Designing a nanobody against a PqqD family protein

Our target is a PqqD family protein from Nocardioides, or possibly one domain of it.

Target sequence: MTDSGSSAAGVEPDDRAGAGGPADAGTAVWRRATSTAYVESADESDQRVVVLDLDHLELPPYVFEGSAAQIWGCIDGDRTVAEIVHDLAEAFEVPDDVVGPDVREFVDRLRDLGLIVADDVS

The site combines a strand, Y62 to E65, with helical surfaces around S67, F92 and V98 to L113. It mixes hydrophobic side chains, including F64, F92 and F106, with acidic E65, D102 and E105 and basic R109.

Starting nanobody: QVQLQESGGGLVQAGGSLRLSCAASGSFLNIFVTGWYRQAPGKEREFVAGITFSGGTGYADSVKGRFTISRDNDTVYLQMNSLKPEDTAVYYCAASDYLVPITRAEYDYWGQGTQVTVSS

Predicted complex (target, then binder):
Amino acid sequence: MTDSGSSAAGVEPDDRAGAGGPADAGTAVWRRATSTAYVESADESDQRVVVLDLDHLELPPYVFEGSAAQIWGCIDGDRTVAEIVHDLAEAFEVPDDVVGPDVREFVDRLRDLGLIVADDVS
Amino acid sequence: QVQLQESGGGLVQAGGSLRLSCAASGSFLNIFVTGWYRQAPGKEREFVAGITFSGGTGYADSVKGRFTISRDNDTVYLQMNSLKPEDTAVYYCAASDYLVPITRAEYDYWGQGTQVTVSS
Repeated sequence: MTDSGSSAAGVEPDDRAGAGGPADAGTAVWRRATSTAYVESADESDQRVVVLDLDHLELPPYVFEGSAAQIWGCIDGDRTVAEIVHDLAEAFEVPDDVVGPDVREFVDRLRDLGLIVADDVS
Repeated sequence: QVQLQESGGGLVQAGGSLRLSCAASGSFLNIFVTGWYRQAPGKEREFVAGITFSGGTGYADSVKGRFTISRDNDTVYLQMNSLKPEDTAVYYCAASDYLVPITRAEYDYWGQGTQVTVSS
């Protein structure tokens, strides 16, 4: 007679420290990795960022133009991905859900490439 | 710079199928929207289908259910099924490196076009 314990009501890792805090504890604040070097164009008609991963010199530099450069500029150690999405959507005068998936995917790509890191939220 | 090359056009009977390809060369991290447009003689260029960096898609009403856009790395495809004579046009691939709605994208990069002709 096996009795499956019903700890469904048991305490689990409780994100309710700050009880009712709806804060997205899984949402990181992102910053550029200290192992990157980058140069931004000073010409306002040519928004471009060249990024080099100093820990992986075998890789070619990344060249970001257009919205890739804009997203890079938003990764400042002060914003979550949701905040970056909102700021860009507002600047483009479109709803957040129009650009949100693409911004999140691009941020994920930058993380996977090691170009950005979560700021102190590990 | 991004360069776009279309292929896969041709002559096909009504009811048939074609698959168009748009190969992009250059920086792959910069393309956020890719679209297909078409232009019949004497008509304005019109939107057909688009796909975003994250894989979101959009279609013109005239092609919904018959055309499917997809992406594999650097190549965007347009599968065109149940083709009709009114689908006859030059099909252009276009791309944007900005986060814009598929239907309102201001495309900076255009291919040279590939002819699709659908005969009765």

We number each chain sequentially, without an antibody numbering scheme. At the start, the nanobody's CDR1 loop meets the strand and nearby helices, CDR2 sits around target D102, and CDR3 reaches from target E65 to F92 and its neighbors. Every structure and binding effect here is computed, and none is measured. Each variant is built on the best design so far, the baseline, and edits always refer to the binder.

1. We begin with L29F and Y98F, and the predicted effect is neutral. In CDR1, leucine 29 rests against target Y62 and R109. The larger phenylalanine leaves Y62, keeps R109 and reaches target F64, F106, L110 and L113. In CDR3, position 98 touches target G66 with or without its hydroxyl. Broader contact brings no net gain for this pair, so neither edit is kept.

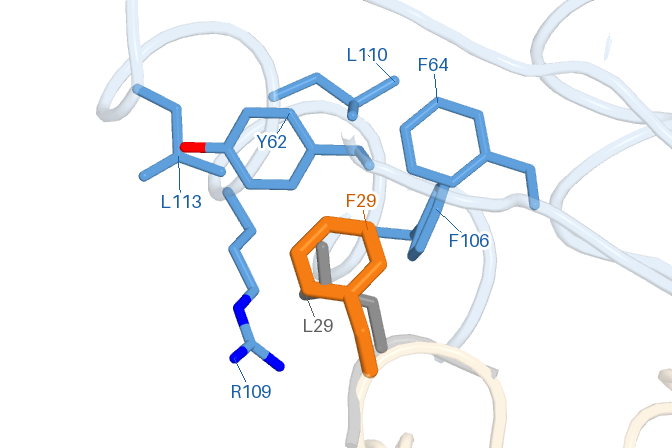
L29F beside target Y62, F64, F106 and R109, with the old side chain gray, the new one orange and target residues blue. In every panel, a dashed line is a polar contact in that particular model; the discussion ignores those that don't recur across predictions.

2. F32Y with F53N ranks far worse. In the baseline, binder F32 in CDR1 lies against target S67, A68, I71 and F106, while binder F53 in CDR2 covers target D102, E105 and F106. The variant has no reliable placement, so its contacts are unknown. Both edits add polarity around target F106, which plausibly disrupts hydrophobic packing.

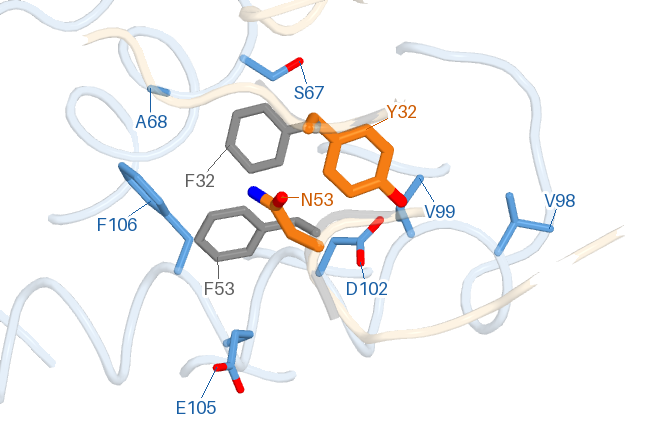
F32Y and F53N, overlaid on the baseline pose, with target S67, A68, D102, E105 and F106.

3. Next come S27Y and L99W, which together are predicted to impair binding. Tyrosine 27 in CDR1 makes fuller contact with target V63 than serine does. In CDR3, tryptophan 99 keeps the backbone hydrogen bond to target S67 and adds a hydrogen bond to target D102, but trades packing against target S67 and V103 for V94 and V98. Binder R71 also comes near the similarly charged target R109. Repulsion or an awkward fit of the bulky ring may outweigh the gains.

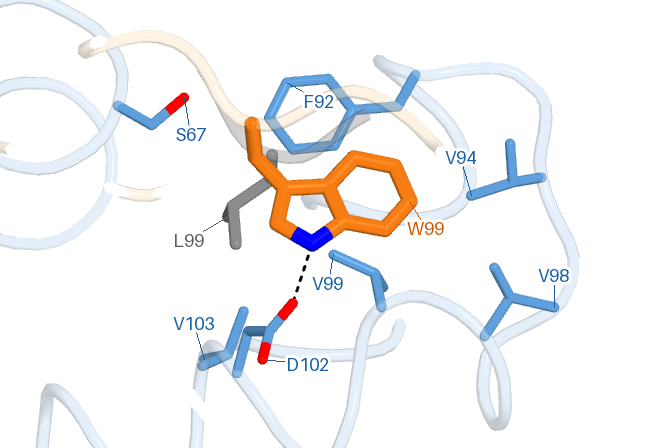
L99W among target S67, F92, V94, V98, D102 and V103.

4. The variant with F53V and S54R underperforms badly in silico. Valine removes the ring that meets target F106. Arginine replaces a small CDR2 serine that nestles against target P101 and hydrogen-bonds to target D102 through both backbone and side chain. A positive charge might seem suited to that acid, but arginine may be too long. Without a trustworthy pose, the cause stays open.

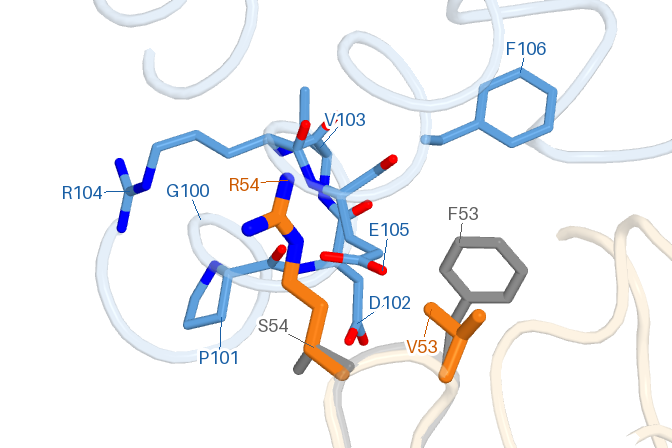
F53V and S54R, placed on the baseline pose, near target P101, D102, E105 and F106.

5. For F53Y with L99Y, the predicted effect is strongly negative. Tyrosine 53 retains the phenylalanine's contacts and adds a hydrogen bond to target R109. Tyrosine 99 keeps its backbone bond to target S67 and picks up target V98, but stops packing against S67 and V103. The binder also shifts on the target, suggesting that one or both larger side chains fit the original arrangement poorly.

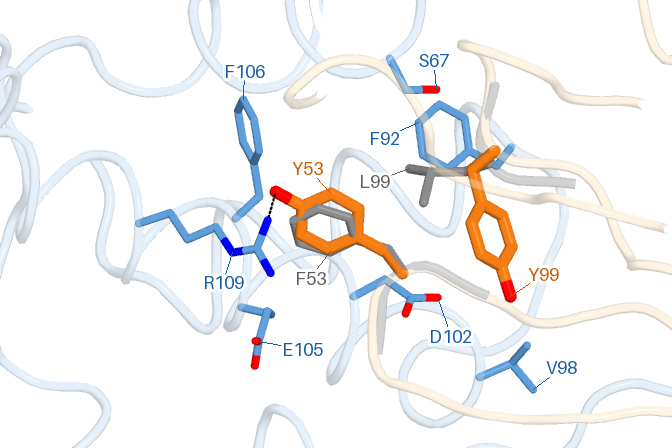
F53Y and L99Y with target S67, F92, D102, F106 and R109, the old binder overlaid on the new pose.

6. N30S and Y98S together are predicted to improve binding. Serine 30 in CDR1 preserves the hydrogen bonds to the backbone of target V63 and E65, while its packing moves from target F64 to E65. Serine 98 gives up the tyrosine's contact with target G66 and only grazes S67. Elsewhere, binder S27 settles against target V63, and both S27 and the backbone of binder Q1 hydrogen-bond to target E65. Smaller side chains may let the binder seat better along the strand, though we cannot credit either edit alone. Both enter the baseline.

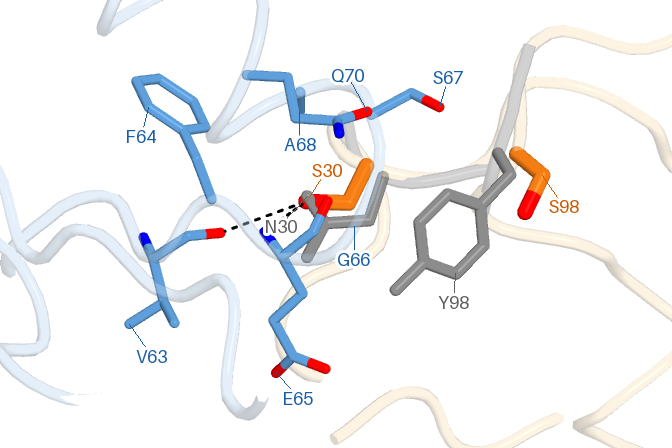
N30S and Y98S alongside target V63, F64, E65, G66 and S67.

7. Pairing the reversal S30N with L99E gives a variant that ranks far worse. Its position on the target is uncertain. In the baseline, binder L99 occupies a largely hydrophobic pocket that includes target I71, L88, F92, V99 and V103, with D102 alongside. Glutamate would bury a negative charge next to that acid. Since the starting design accommodates asparagine 30, L99E is the likelier cause.

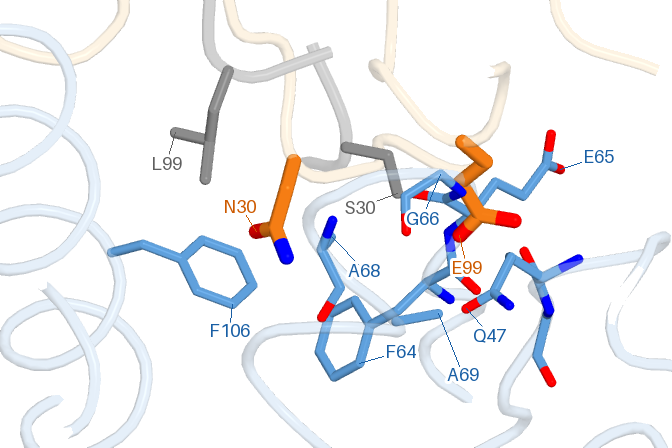
S30N and L99E, superimposed on the baseline pose, with target F64, E65, G66, A68 and F106.

8. L99I with P101G is predicted to impair binding severely. Isoleucine keeps position 99 hydrophobic but branches closer to the backbone. Glycine replaces a CDR3 proline that touches target V98 and restricts the loop's motion. No dependable pose emerges. A floppier loop is one possible reason, but this pair alone cannot separate the edits.

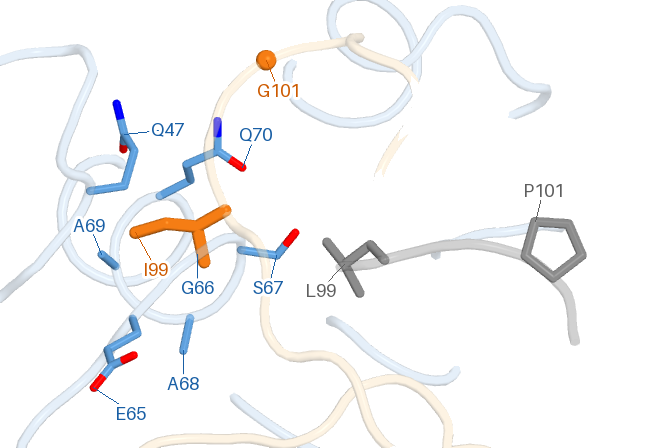
L99I and P101G, overlaid on the baseline pose, with target E65, G66, S67 and A68.

9. D97T with L99I outperforms the baseline in silico. In CDR3, aspartate 97 puts a negative charge near target E65. Neutral threonine packs against that glutamate and keeps the backbone-to-backbone hydrogen bond with target S67. Isoleucine 99 retains target S67, F92, V99 and D102, though it loses I71, L88 and V103. Meanwhile, binder P101 gains contact with target V94, binder R104 hydrogen-bonds to the backbone of target E93, and binder Y109 meets target E65. Relief of repulsion is a plausible explanation. Isoleucine's acceptance here also casts suspicion on the glycine in variant 8. We carry both edits forward.

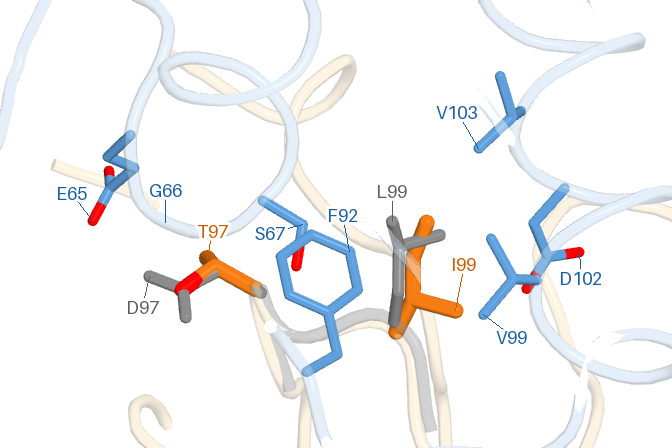
D97T and L99I beside target E65, S67, F92, V99 and D102.

10. With F53K and P101I, the predicted effect is sharply negative. Lysine puts a flexible, charged chain where the aromatic ring meets target D102, E105 and F106. Isoleucine replaces the rigid proline resting on target V94 and V98. The variant cannot be placed with confidence, so we can only infer that any attraction to the nearby acids fails to offset lost packing or loop shape.

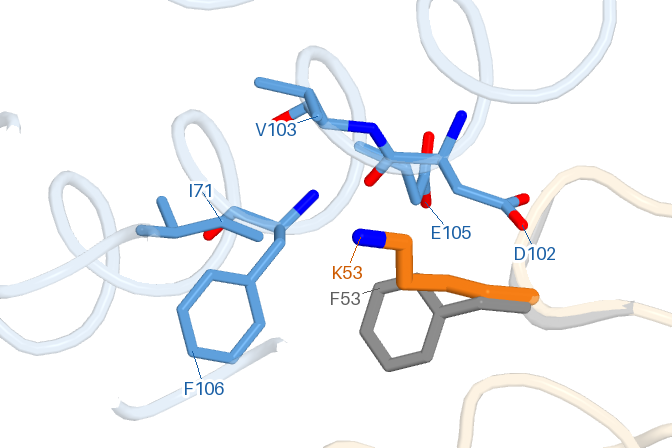
F53K, placed on the baseline pose, near target D102, E105 and F106.

11. S30K plus S54D ranks much worse. Both baseline serines form hydrogen bonds, position 30 with the target strand's backbone and position 54 with target D102. Again we have no reliable pose to inspect. Lysine may be too long for the first role, and aspartate would probably repel its partner in the second.

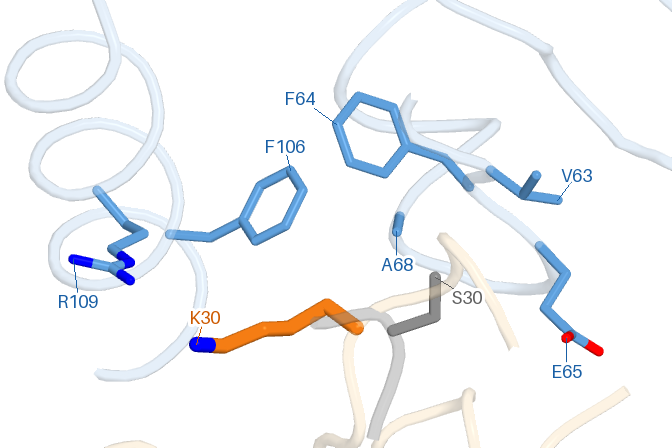
S30K, superimposed on the baseline pose, with target V63, F64 and E65.

12. F53W and V100S, taken together, underperform in silico. Tryptophan 53 keeps target E105 and reaches R109, but loses D102 and F106. Position 100 in CDR3 has only marginal contact as either valine or serine. The contacts therefore point toward the larger ring fitting less well, although an effect of serine on the loop remains possible.

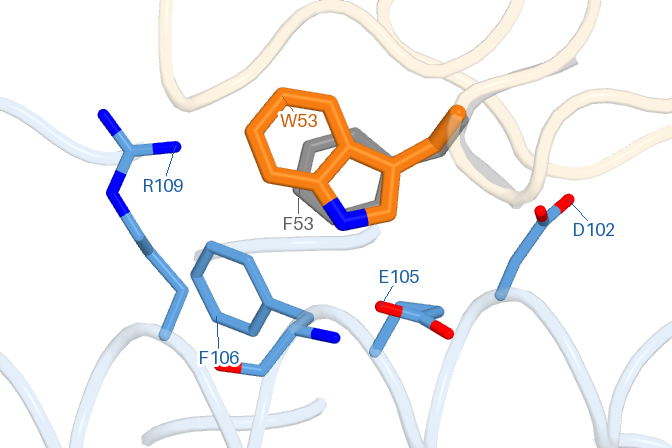
F53W with target D102, E105, F106 and R109.

13. Combining L29F with S30D is predicted to impair binding. Phenylalanine 29 again extends to target F106, L110 and L113. Aspartate 30 keeps the hydrogen bond to the backbone of target E65, but loses the one to V63 and brings like charge near E65. Binder S27 lets go of both those residues, and binder R71 approaches target R109. Because L29F belongs to a neutral pair in variant 1, the added acid is the stronger suspect.

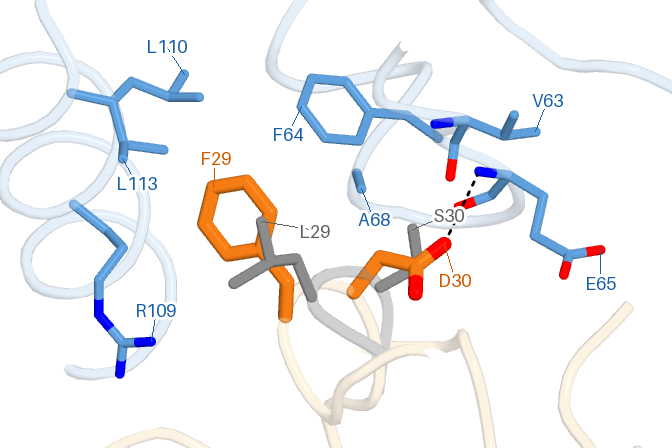
L29F and S30D among target V63, F64, E65, R109, L110 and L113.

14. The variant carrying L29I and V100F ranks worse. Isoleucine 29 holds target Y62 and F64 but no longer reaches R109, while phenylalanine 100 finds target F92. Elsewhere, binder S27 and R104 lose their hydrogen bonds to target E65 and E93, respectively, and binder P101 leaves target V94. The new aromatic contact apparently does not repay these scattered losses.

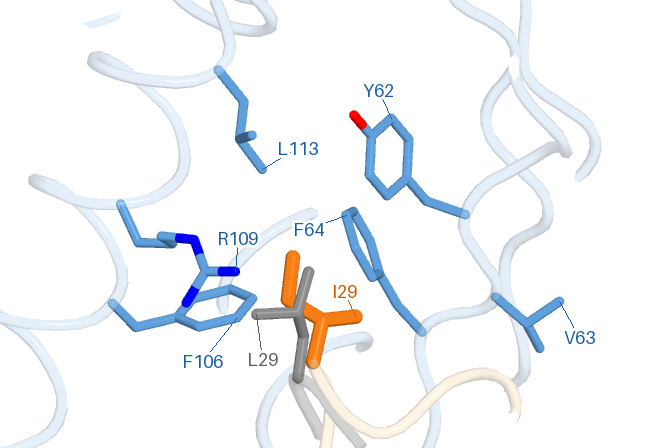
L29I beside target Y62, F64, F106 and R109.

15. L29G with F53W has a large negative predicted effect. Glycine removes the leucine's packing against target Y62, F64 and R109, leaving just a faint touch on F106. Tryptophan 53 hydrogen-bonds to target E105, but again exchanges D102 and F106 for R109. Binder S27 loses its hold on the strand, and binder F32 leaves target I71. The drop exceeds that of variant 12, which shares F53W, suggesting that the side chain at 29 matters.

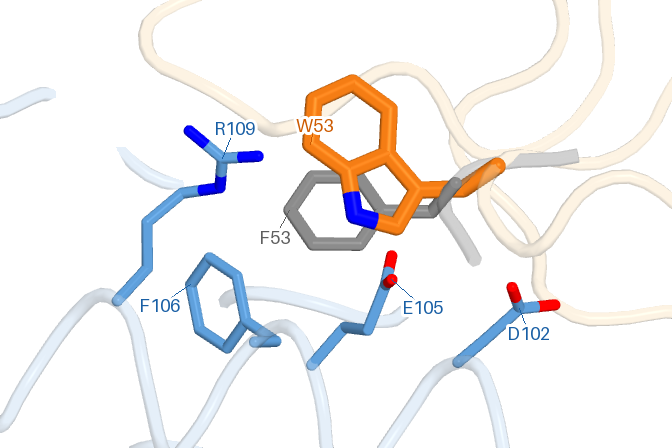
F53W shown against target D102, E105, F106 and R109.

16. F53E with V100F underperforms by a wide margin in silico. Glutamate 53 forms a salt bridge with target R109 but gives up the ring's packing. The binder shifts, and phenylalanine 100 now lies against target V94 and V98, both of which binder P101 loses. Binder F32 also parts from target D102. The salt bridge seems a poor exchange, though either edit could drive the rearrangement.

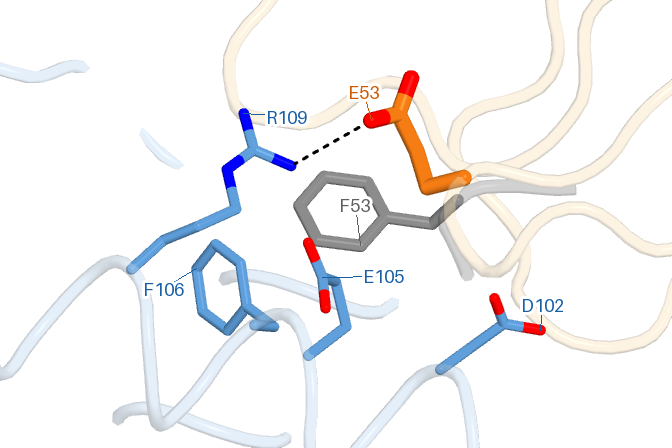
F53E near target D102, E105, F106 and R109.

The best design overall is variant 9, carrying N30S, D97T, Y98S and L99I. It ranks far better than the start, and its interface is predicted with confidence.

Final sequence: QVQLQESGGGLVQAGGSLRLSCAASGSFLSIFVTGWYRQAPGKEREFVAGITFSGGTGYADSVKGRFTISRDNDTVYLQMNSLKPEDTAVYYCAASTSIVPITRAEYDYWGQGTQVTVSS

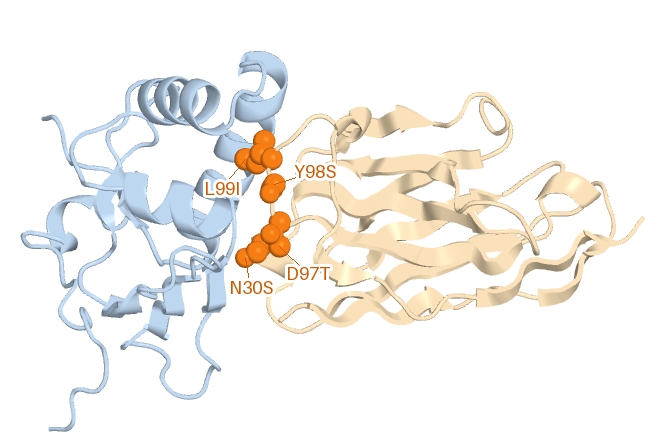
The whole final complex, with the target pale blue, the binder pale orange and side chains that differ from the start as orange spheres.

So what does this target want from a binder? Since the edits come in pairs, preferences at single positions remain inferences. The predictions favor hydrophobic anchors of the right size: leucine or perhaps phenylalanine at 29 against target F64, phenylalanines at 32 and 53 around target F106, and isoleucine or leucine at 99 beside target F92 and V99. They also favor keeping binder P101 against target V94 and V98.

Around those anchors, the predictions favor small, neutral, polar side chains: serines at 27 and 30 to hydrogen-bond with the strand, serine at 54 for target D102, and threonine at 97 beside target E65, with serine at 98. Binder R104 and Y109 add hydrogen bonds to target E93 and E65, respectively. The predictions disfavor acids near target E65 or D102, charge or large rings at 99, glycine at 29 or 101, and every replacement tried for binder F53, even those offering a new hydrogen bond or salt bridge.